The target is a tetratricopeptide repeat group 5 domain-containing protein from Halomonas, possibly just one domain of it, and the binder is a 117-residue nanobody.

Target sequence: MRISRTRQTQPKSRKPENIHSDKDIEGILILLIYSGRHEKAEPLFAEARRLLPGVNEDQLNRVAHRFASQLKANGIAW

Starting nanobody: QVQLQESGGGLVQPGGSLRLSCAASGSVDNIVLYGWYRQAPGKQRELVAAITIIDVTYYADSVKGRFTISRDNAKNTVYLQMNSLKPEDTAVYYCTAGKRLEVGAYWGQGTQVTVSS

Backbone model:
């Protein structure tokens, strides 16, 4: 008789892959702030998504929240 | 700290070309963006071109199609190829570098570009 404890689950690596690093997202956000083309956050983030194909939305939101005070300080309406 | 050194400026006739270089040294691992700004006499600085560490580029409308930004990661160097130069491109050109989680930038000393007959 074979005794097996095969309740082995694979690591939970089935989340959507983060194909962009936080550093990549930061560079894009800074680029868009410096361009001066966006006075409001929604159009800025819409453009960020276009420039980061396949970006994980939770990741983008997390990185963006770290910039929220800097966006306001640079005159971008939130 | 990051140090930026520009080179390649000079005097050129309209329709000519120049290639600017900017070598970065120091704490370069924190850089997420390189840019070129220019400032003509009596005008505010304007962003001319930028490139992220994933090679996403931005160009001001006034230079799109004529200028090309690129980088050589192995040399920590960014370039601005300027073709079809016009007198209105005359300015001091500044290399800039943006670092992680900060909107501020490191700035080079600038290099003069003069486009004149």
């Amino acid at each position: 008789m074979r005794i097996s404890r095969t309740r082995q689950t694979q690591p939970k690596s089935r989340k959507p892959e983060n194909i962009h690093s936080d550093k990549d997202i930061e560079g894009i956000l800074i680029l868009l702030i410096y361009s001066g083309r966006h006075e409001k956050a929604e159009p800025l983030f819409a453009e960020a998504r276009r420039l980061l194909p396949g970006v994980n939305e939770d990741q983008l939101n997390r990185v963006a929240h770290r910039f929220a005070s800097q966006l306001k300080a640079n005159g971008i309406a939130w | 700290q990051v140090q930026l050194q520009e080179s390649g400026g000079g005097l050129v006739q309209p329709g000519g070309s120049l290639r600017l270089s900017c070598a970065a040294s120091g704490s370069v691992d924190n850089i997420v963006l390189y840019g070129w700004y220019r400032q003509a006499p009596g005008k505010q600085r304007e962003l001319v071109a930028a490139i992220t560490i994933i090679d996403v580029t931005y160009y001001a409308d006034s230079v799109k199609g004529r200028f090309t930004i690129s980088r050589d990661n192995a040399k920590n160097t960014v370039y601005l190829q300027m073709n079809s130069l016009k007198p209105e491109d005359t300015a001091v050109y500044y290399c800039t570098a943006g670092k992680r989680l900060e909107v501020g930038a490191y700035w080079g000393q600038g290099t003069q570009v003069t486009v004149s007959s």

The site is mostly helical. On the target, it runs from charged Lys23, Asp24 and Glu26 across hydrophobic Ile28, Ile30 and Leu31 to Arg37 in a loop, with Leu51 and Arg66 also involved. Numbering is sequential along each chain, not an antibody scheme.

All structures and effects here are computed, so real binding may differ. Each mutant is built on and compared with the template, meaning the best design so far.

## Mutant 1: position 52

Given valine in place of Thr52, the binder is predicted to bind much worse. This CDR2 threonine rests against target Ile28 and Leu31, whereas the mutant cannot be placed reliably. The two side chains are similar in size, so the hydroxyl may matter, though no contact shows why.

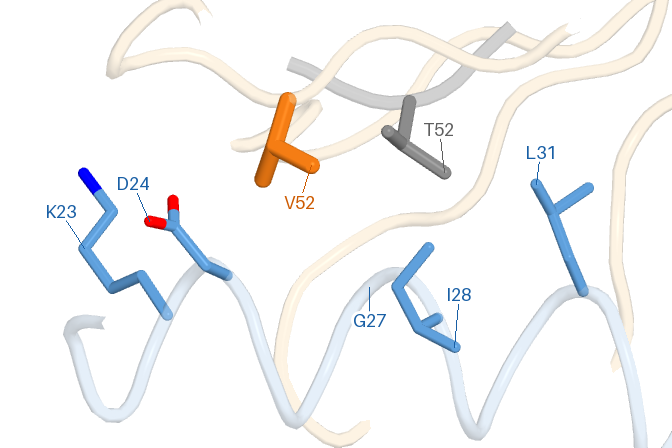
Valine in place of Thr52 near target Lys23, Asp24, Gly27, Ile28 and Leu31, with the old side chain gray, the new orange and target residues blue. Only one of the repeated predictions is pictured each time, with dashes for its possible hydrogen bonds; a bond that most other predictions lack is treated as absent in the text.

## Mutant 2: position 58

With aspartate in place of Tyr58, the binder is predicted to far outperform the template. The CDR2 tyrosine lies against target Leu31, Ser35 and Arg37. Aspartate keeps the Leu31 contact and forms a salt bridge with Arg37, which probably outweighs the lost packing, including binder Val103's against target Gln70. This becomes the template.

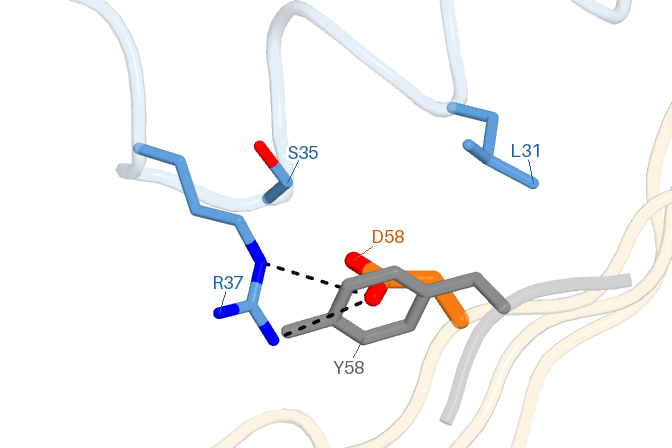
Aspartate in place of Tyr58, with target Leu31, Ser35 and Arg37.

## Mutant 3: positions 31 and 103

Arginine in place of Ile31, plus alanine in place of Val103: predicted binding deteriorates sharply. The original residues, in CDR1 and CDR3, only graze target Lys23 and Gln70 respectively, yet the mutant has no dependable binding geometry. Arginine might repel Lys23, but either substitution could be responsible.

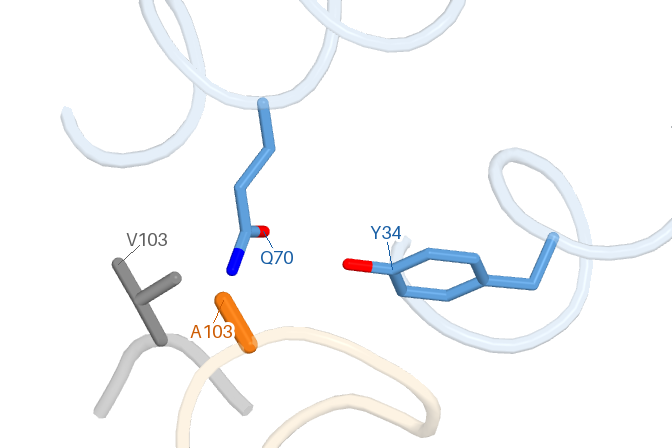
Alanine in place of Val103, laid onto the earlier pose, with target Tyr34 and Gln70.

## Mutant 4: position 101

Tyrosine in place of Leu101 is worth a look, because it greatly impairs predicted binding. Both side chains sit against target Arg66 from CDR3, so the contacts don't explain the drop.

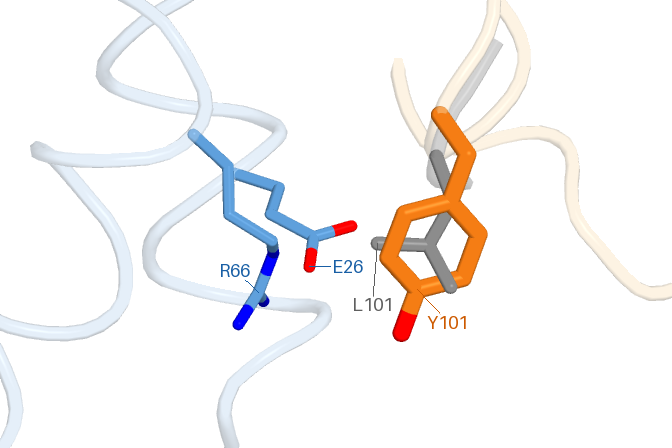
Tyrosine in place of Leu101, with target Glu26 and Arg66.

## Mutant 5: positions 29 and 98

If the binder gets serine in place of Asp29 and asparagine in place of Gly98, it is predicted to bind better. CDR1 position 29 keeps its backbone hydrogen bond to target Lys23. In CDR3, asparagine reaches target Ile30, where glycine has no lasting contact. That could be the gain, though this pair alone can't prove it. Both substitutions carry forward.

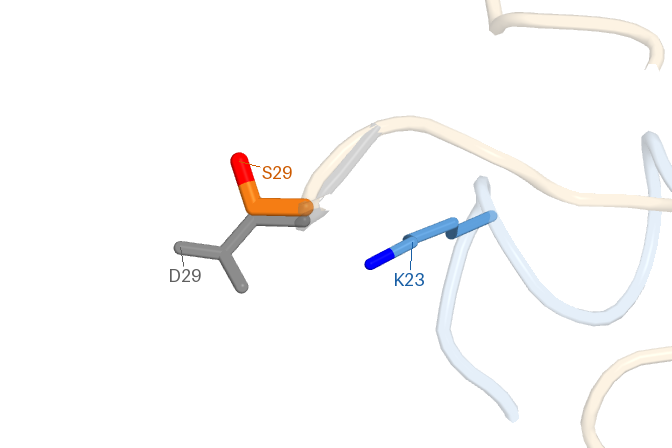
Serine in place of Asp29, with target Lys23.

## Mutant 6: position 29

With tyrosine in place of Ser29, the binder is expected to fall far short of the template. The backbone hydrogen bond to target Lys23 disappears, and tyrosine finds no stable contact to replace it. Perhaps the ring changes how CDR1 sits.

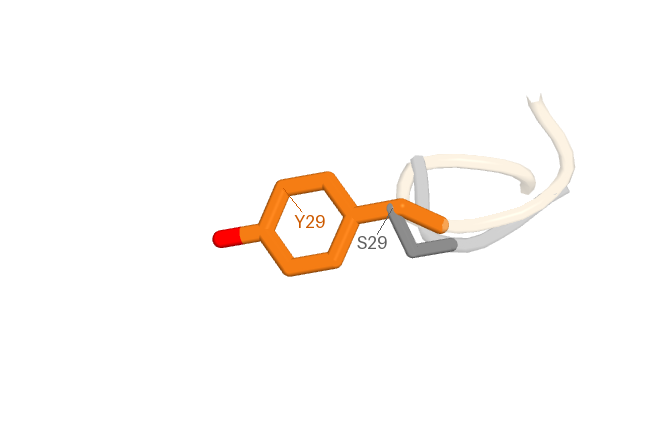
Tyrosine in place of Ser29, with the old binder laid onto the new pose and no target residue close enough to draw.

## Mutant 7: position 53

Alanine in place of Ile53: predicted binding holds steady. The CDR2 isoleucine leans on target Lys23, while alanine just brushes Lys23 and Asp24, so that packing seems to contribute little. The template keeps isoleucine.

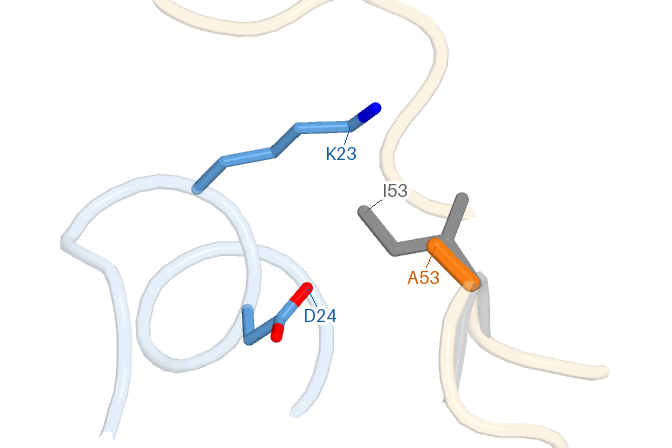
Alanine in place of Ile53, with target Lys23 and Asp24.

## Mutant 8: position 99

Leucine in place of Lys99 deserves a look, because it improves predicted binding. Neither residue touches the target consistently, so any effect is presumably indirect, perhaps through CDR3's shape or charge. Leucine joins the template.

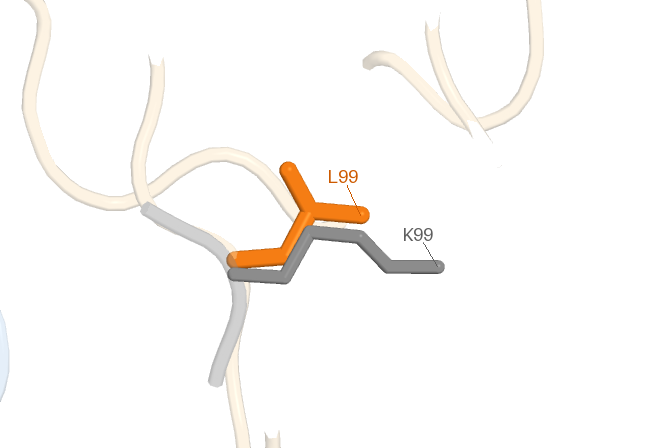
Leucine in place of Lys99, with no target residue close enough to draw.

## Mutant 9: position 32

Give the binder tryptophan in place of Val32 and it is expected to bind far worse. This CDR1 valine nestles against target Lys23 and Gly27, and the mutant has no trustworthy pose. Glycine lets a partner come very close to the helix, probably leaving no room for an indole ring.

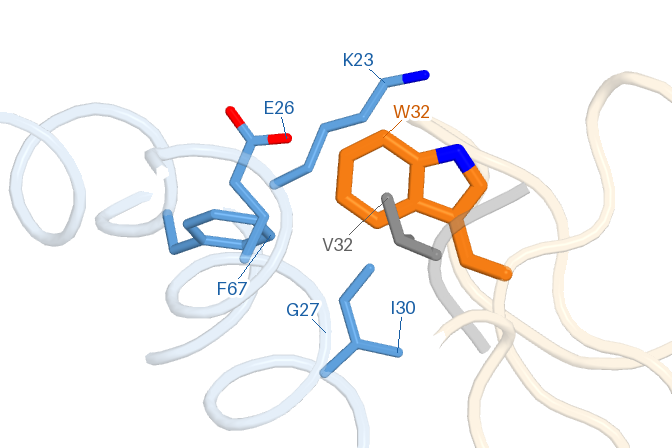
Tryptophan in place of Val32, with target Lys23, Glu26, Gly27, Ile30 and Phe67.

## Mutant 10: positions 33 and 101

With methionine in place of Leu33 and asparagine in place of Leu101, the binder is predicted to underperform the template. In CDR1, methionine covers target Ile30 and Leu31 just as leucine does. Position 101 goes from grazing target Arg66 to grazing both it and Glu26, and binder Thr52 gains contact with target Gly27. These small shifts don't identify a cause.

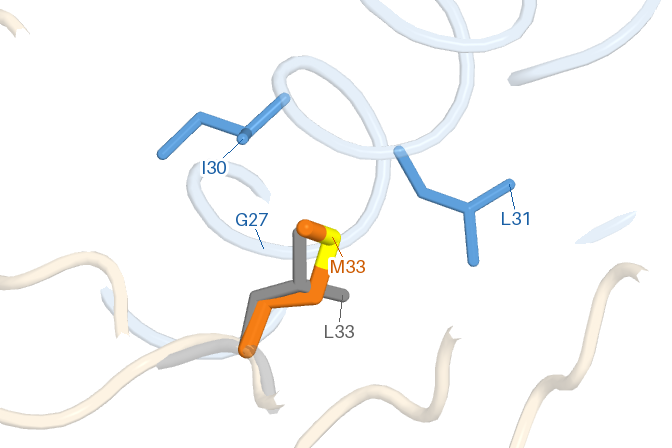
Methionine in place of Leu33, with target Gly27, Ile30 and Leu31.

## Mutant 11: position 58

Valine in place of Asp58: modelled binding deteriorates. Valine still touches target Leu31 but cannot form the salt bridge with Arg37, which suggests that the charge is what makes aspartate useful.

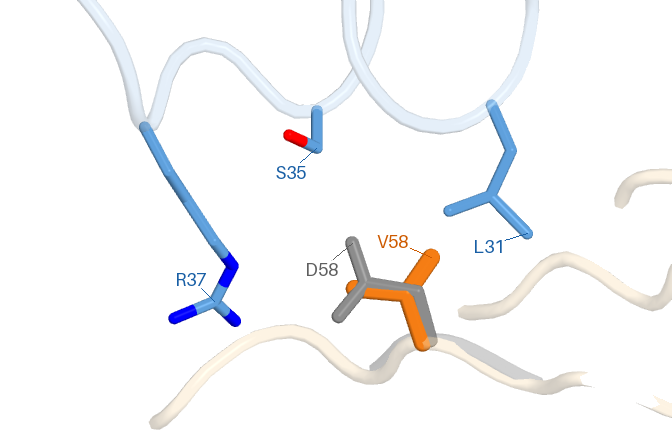
Valine in place of Asp58, with target Leu31, Ser35 and Arg37.

## Mutant 12: position 53

Aspartate in place of Ile53 is worth examining, because it impairs predicted binding. It trades packing on target Lys23 for a salt bridge, but lands near the target's negative Asp24, and binder Arg100 loses its packing against target Glu26. Since alanine is tolerated, the added charge is a likelier problem than the missing bulk.

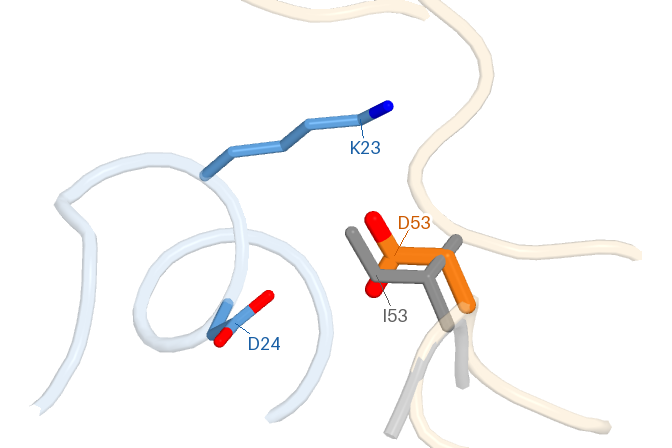
Aspartate in place of Ile53, with target Lys23 and Asp24.

## Mutant 13: positions 54 and 100

Given lysine in place of Ile54 and tyrosine in place of Arg100, the binder is predicted to bind worse. In CDR2, lysine keeps contact with target Asp24 and hydrogen-bonds to His20, but gives up Ile28. In CDR3, tyrosine lies against target Asp22, Lys23 and Glu26, avoiding arginine's like-charge approach to Arg66 but losing its salt bridge to Glu26. Either loss could matter, and a new hydrogen bond from binder Asn30 to target Lys23 doesn't rescue the mutant.

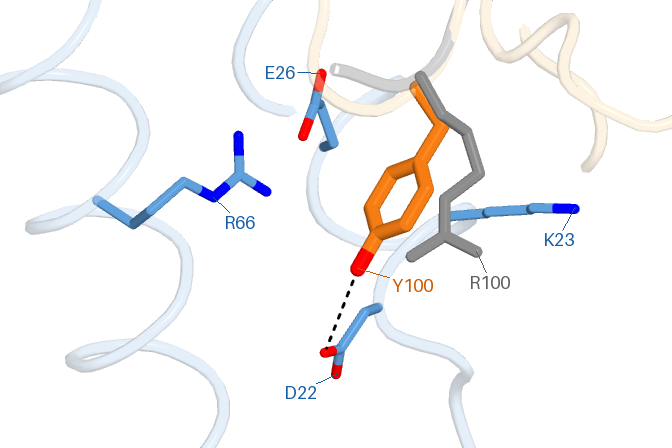
Tyrosine in place of Arg100, with target Asp22, Lys23, Glu26 and Arg66.

## Mutant 14: position 98

With glycine in place of Asn98, the binder is expected to trail the template. The contact with target Ile30 vanishes. This reversal isolates half of mutant 5 and shows that asparagine contributes, plausibly through that packing or by stiffening CDR3.

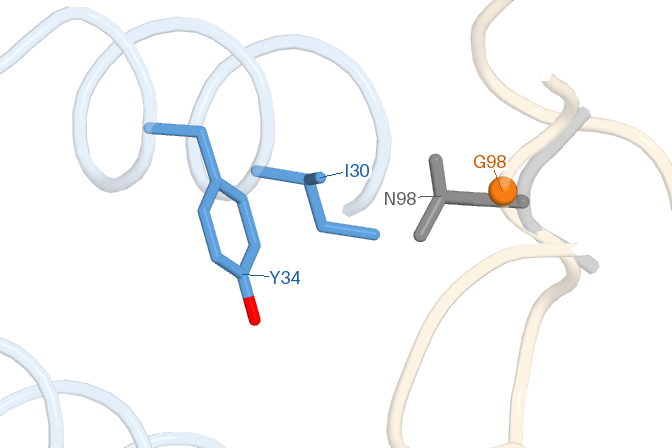
Glycine in place of Asn98, with target Ile30 and Tyr34.

## Mutant 15: position 29

Leucine in place of Ser29: predicted binding stays about level. The backbone hydrogen bond to target Lys23 survives, as it does with aspartate and serine but not tyrosine. Side chains apparently can vary here provided that bond holds. Serine stays.

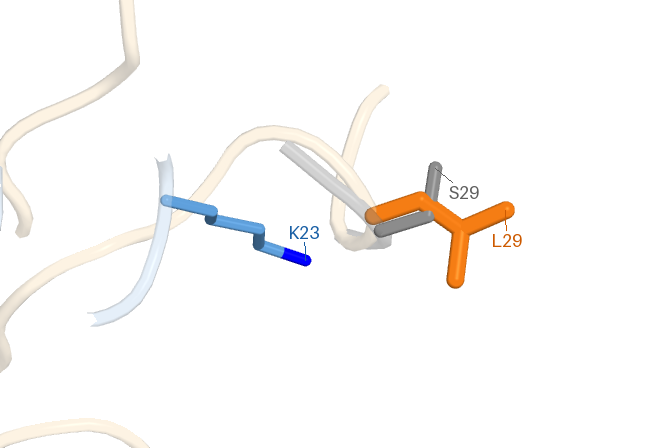
Leucine in place of Ser29, with target Lys23.

## Mutant 16: position 58

Tyrosine in place of Asp58 merits a look, because it weakens predicted binding. Packing against target Leu31, Ser35 and Arg37 returns, but the salt bridge goes, and the binder's framework Lys64 ends up near the equally positive Arg37. As with valine, a neutral residue seems a poorer partner for that arginine.

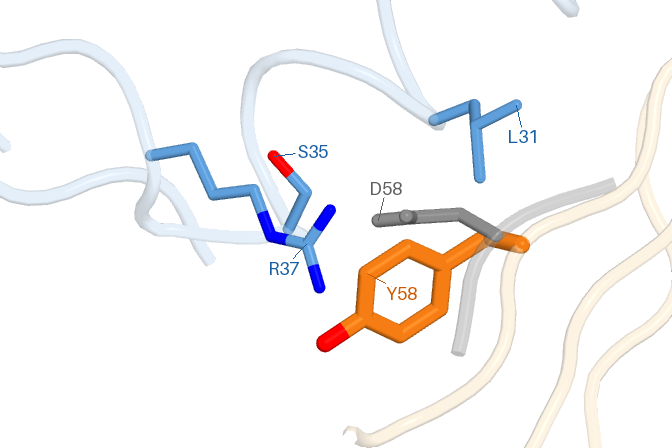
Tyrosine in place of Asp58, with target Leu31, Ser35 and Arg37.

## Mutant 17: positions 32 and 100

If the binder gets histidine in place of Val32 and tyrosine in place of Arg100, it is expected to bind much worse. Histidine adds a hydrogen bond to target Glu26, tyrosine adds one to target Arg66, and binder Leu101 and Val103 gain contacts too. However, the Glu26 salt bridge is gone, and binder Asn98 leaves target Ile30. Crowding at position 32 would fit the tryptophan result, but neither substitution is isolated.

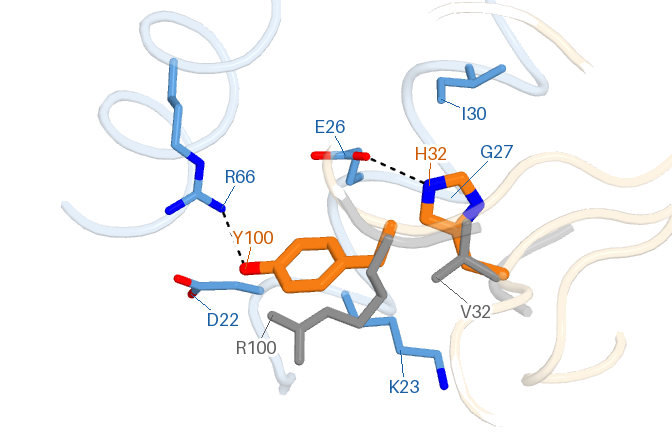
Histidine in place of Val32 and tyrosine in place of Arg100, with target Asp22, Lys23, Glu26, Gly27, Ile30 and Arg66.

## Mutant 18: position 33

With isoleucine in place of Leu33, the binder is predicted to perform like the template. Both isomers cover target Ile30 and Leu31, so either branched hydrophobe seems to suit this patch, despite minor contact shifts elsewhere. Leucine stays.

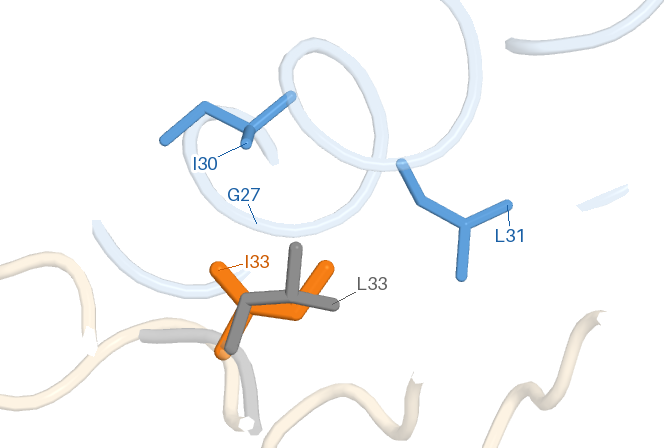
Isoleucine in place of Leu33, with target Gly27, Ile30 and Leu31.

## Mutant 19: position 57

Serine in place of Thr57: expected binding holds steady. The CDR2 threonine only skims target Leu31, so losing that contact apparently costs little. The template is unchanged.

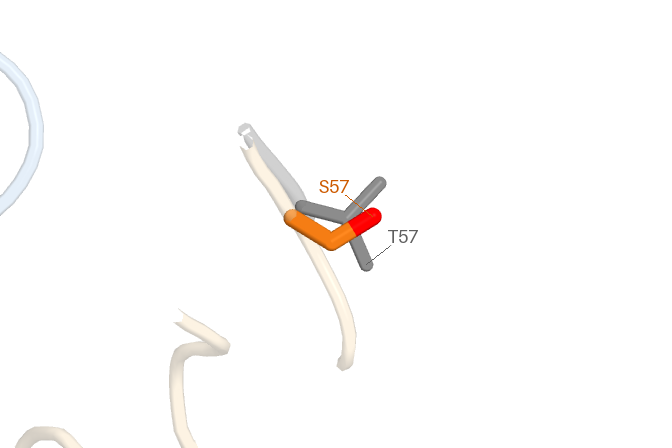
Serine in place of Thr57, with no target residue close enough to draw.

## The resulting design

The best design is mutant 8, carrying Ser29, Asp58, Asn98 and Leu99. It is predicted to bind far better than the starting nanobody, with a confidently modelled interface.

Final sequence: QVQLQESGGGLVQPGGSLRLSCAASGSVSNIVLYGWYRQAPGKQRELVAAITIIDVTDYADSVKGRFTISRDNAKNTVYLQMNSLKPEDTAVYYCTANLRLEVGAYWGQGTQVTVSS

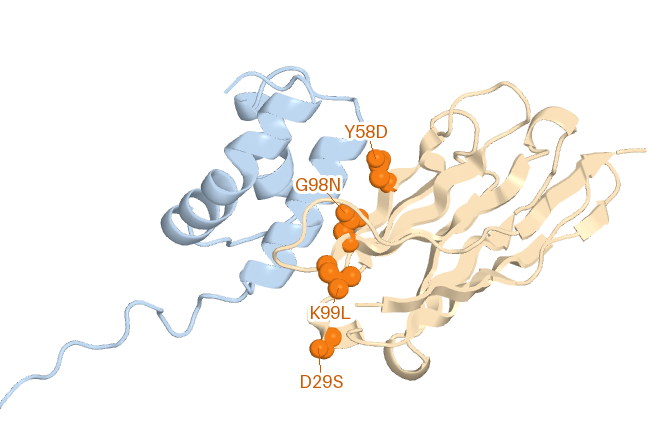
The final complex, with the target pale blue, the binder pale orange and side chains that differ from the start as orange spheres.

## What this target wants

The predictions favor a close-fitting, largely hydrophobic center. Binder Val32 sits over target Gly27, leucine or isoleucine at 33 covers Ile30 and Leu31, and Thr52, Ile54 and Val56 gather around Ile28. Keep position 32 small and threonine at 52.

Around that center, they favor aspartate at binder position 58 to pair with target Arg37, asparagine over glycine at 98 against target Ile30, and a residue at 29 that preserves the backbone bond to target Lys23. Leucine is predicted to beat lysine at 99 without steady contact. Arg100, paired with target Glu26, looks worth keeping, though it is only ever replaced alongside another substitution.

Binder position 53 tolerates alanine and 57 serine. The predictions argue against tryptophan at 32, tyrosine at 29 or 101, valine at 52, neutral replacements for Asp58, and aspartate at 53, where a salt bridge comes with a like-charged neighbor.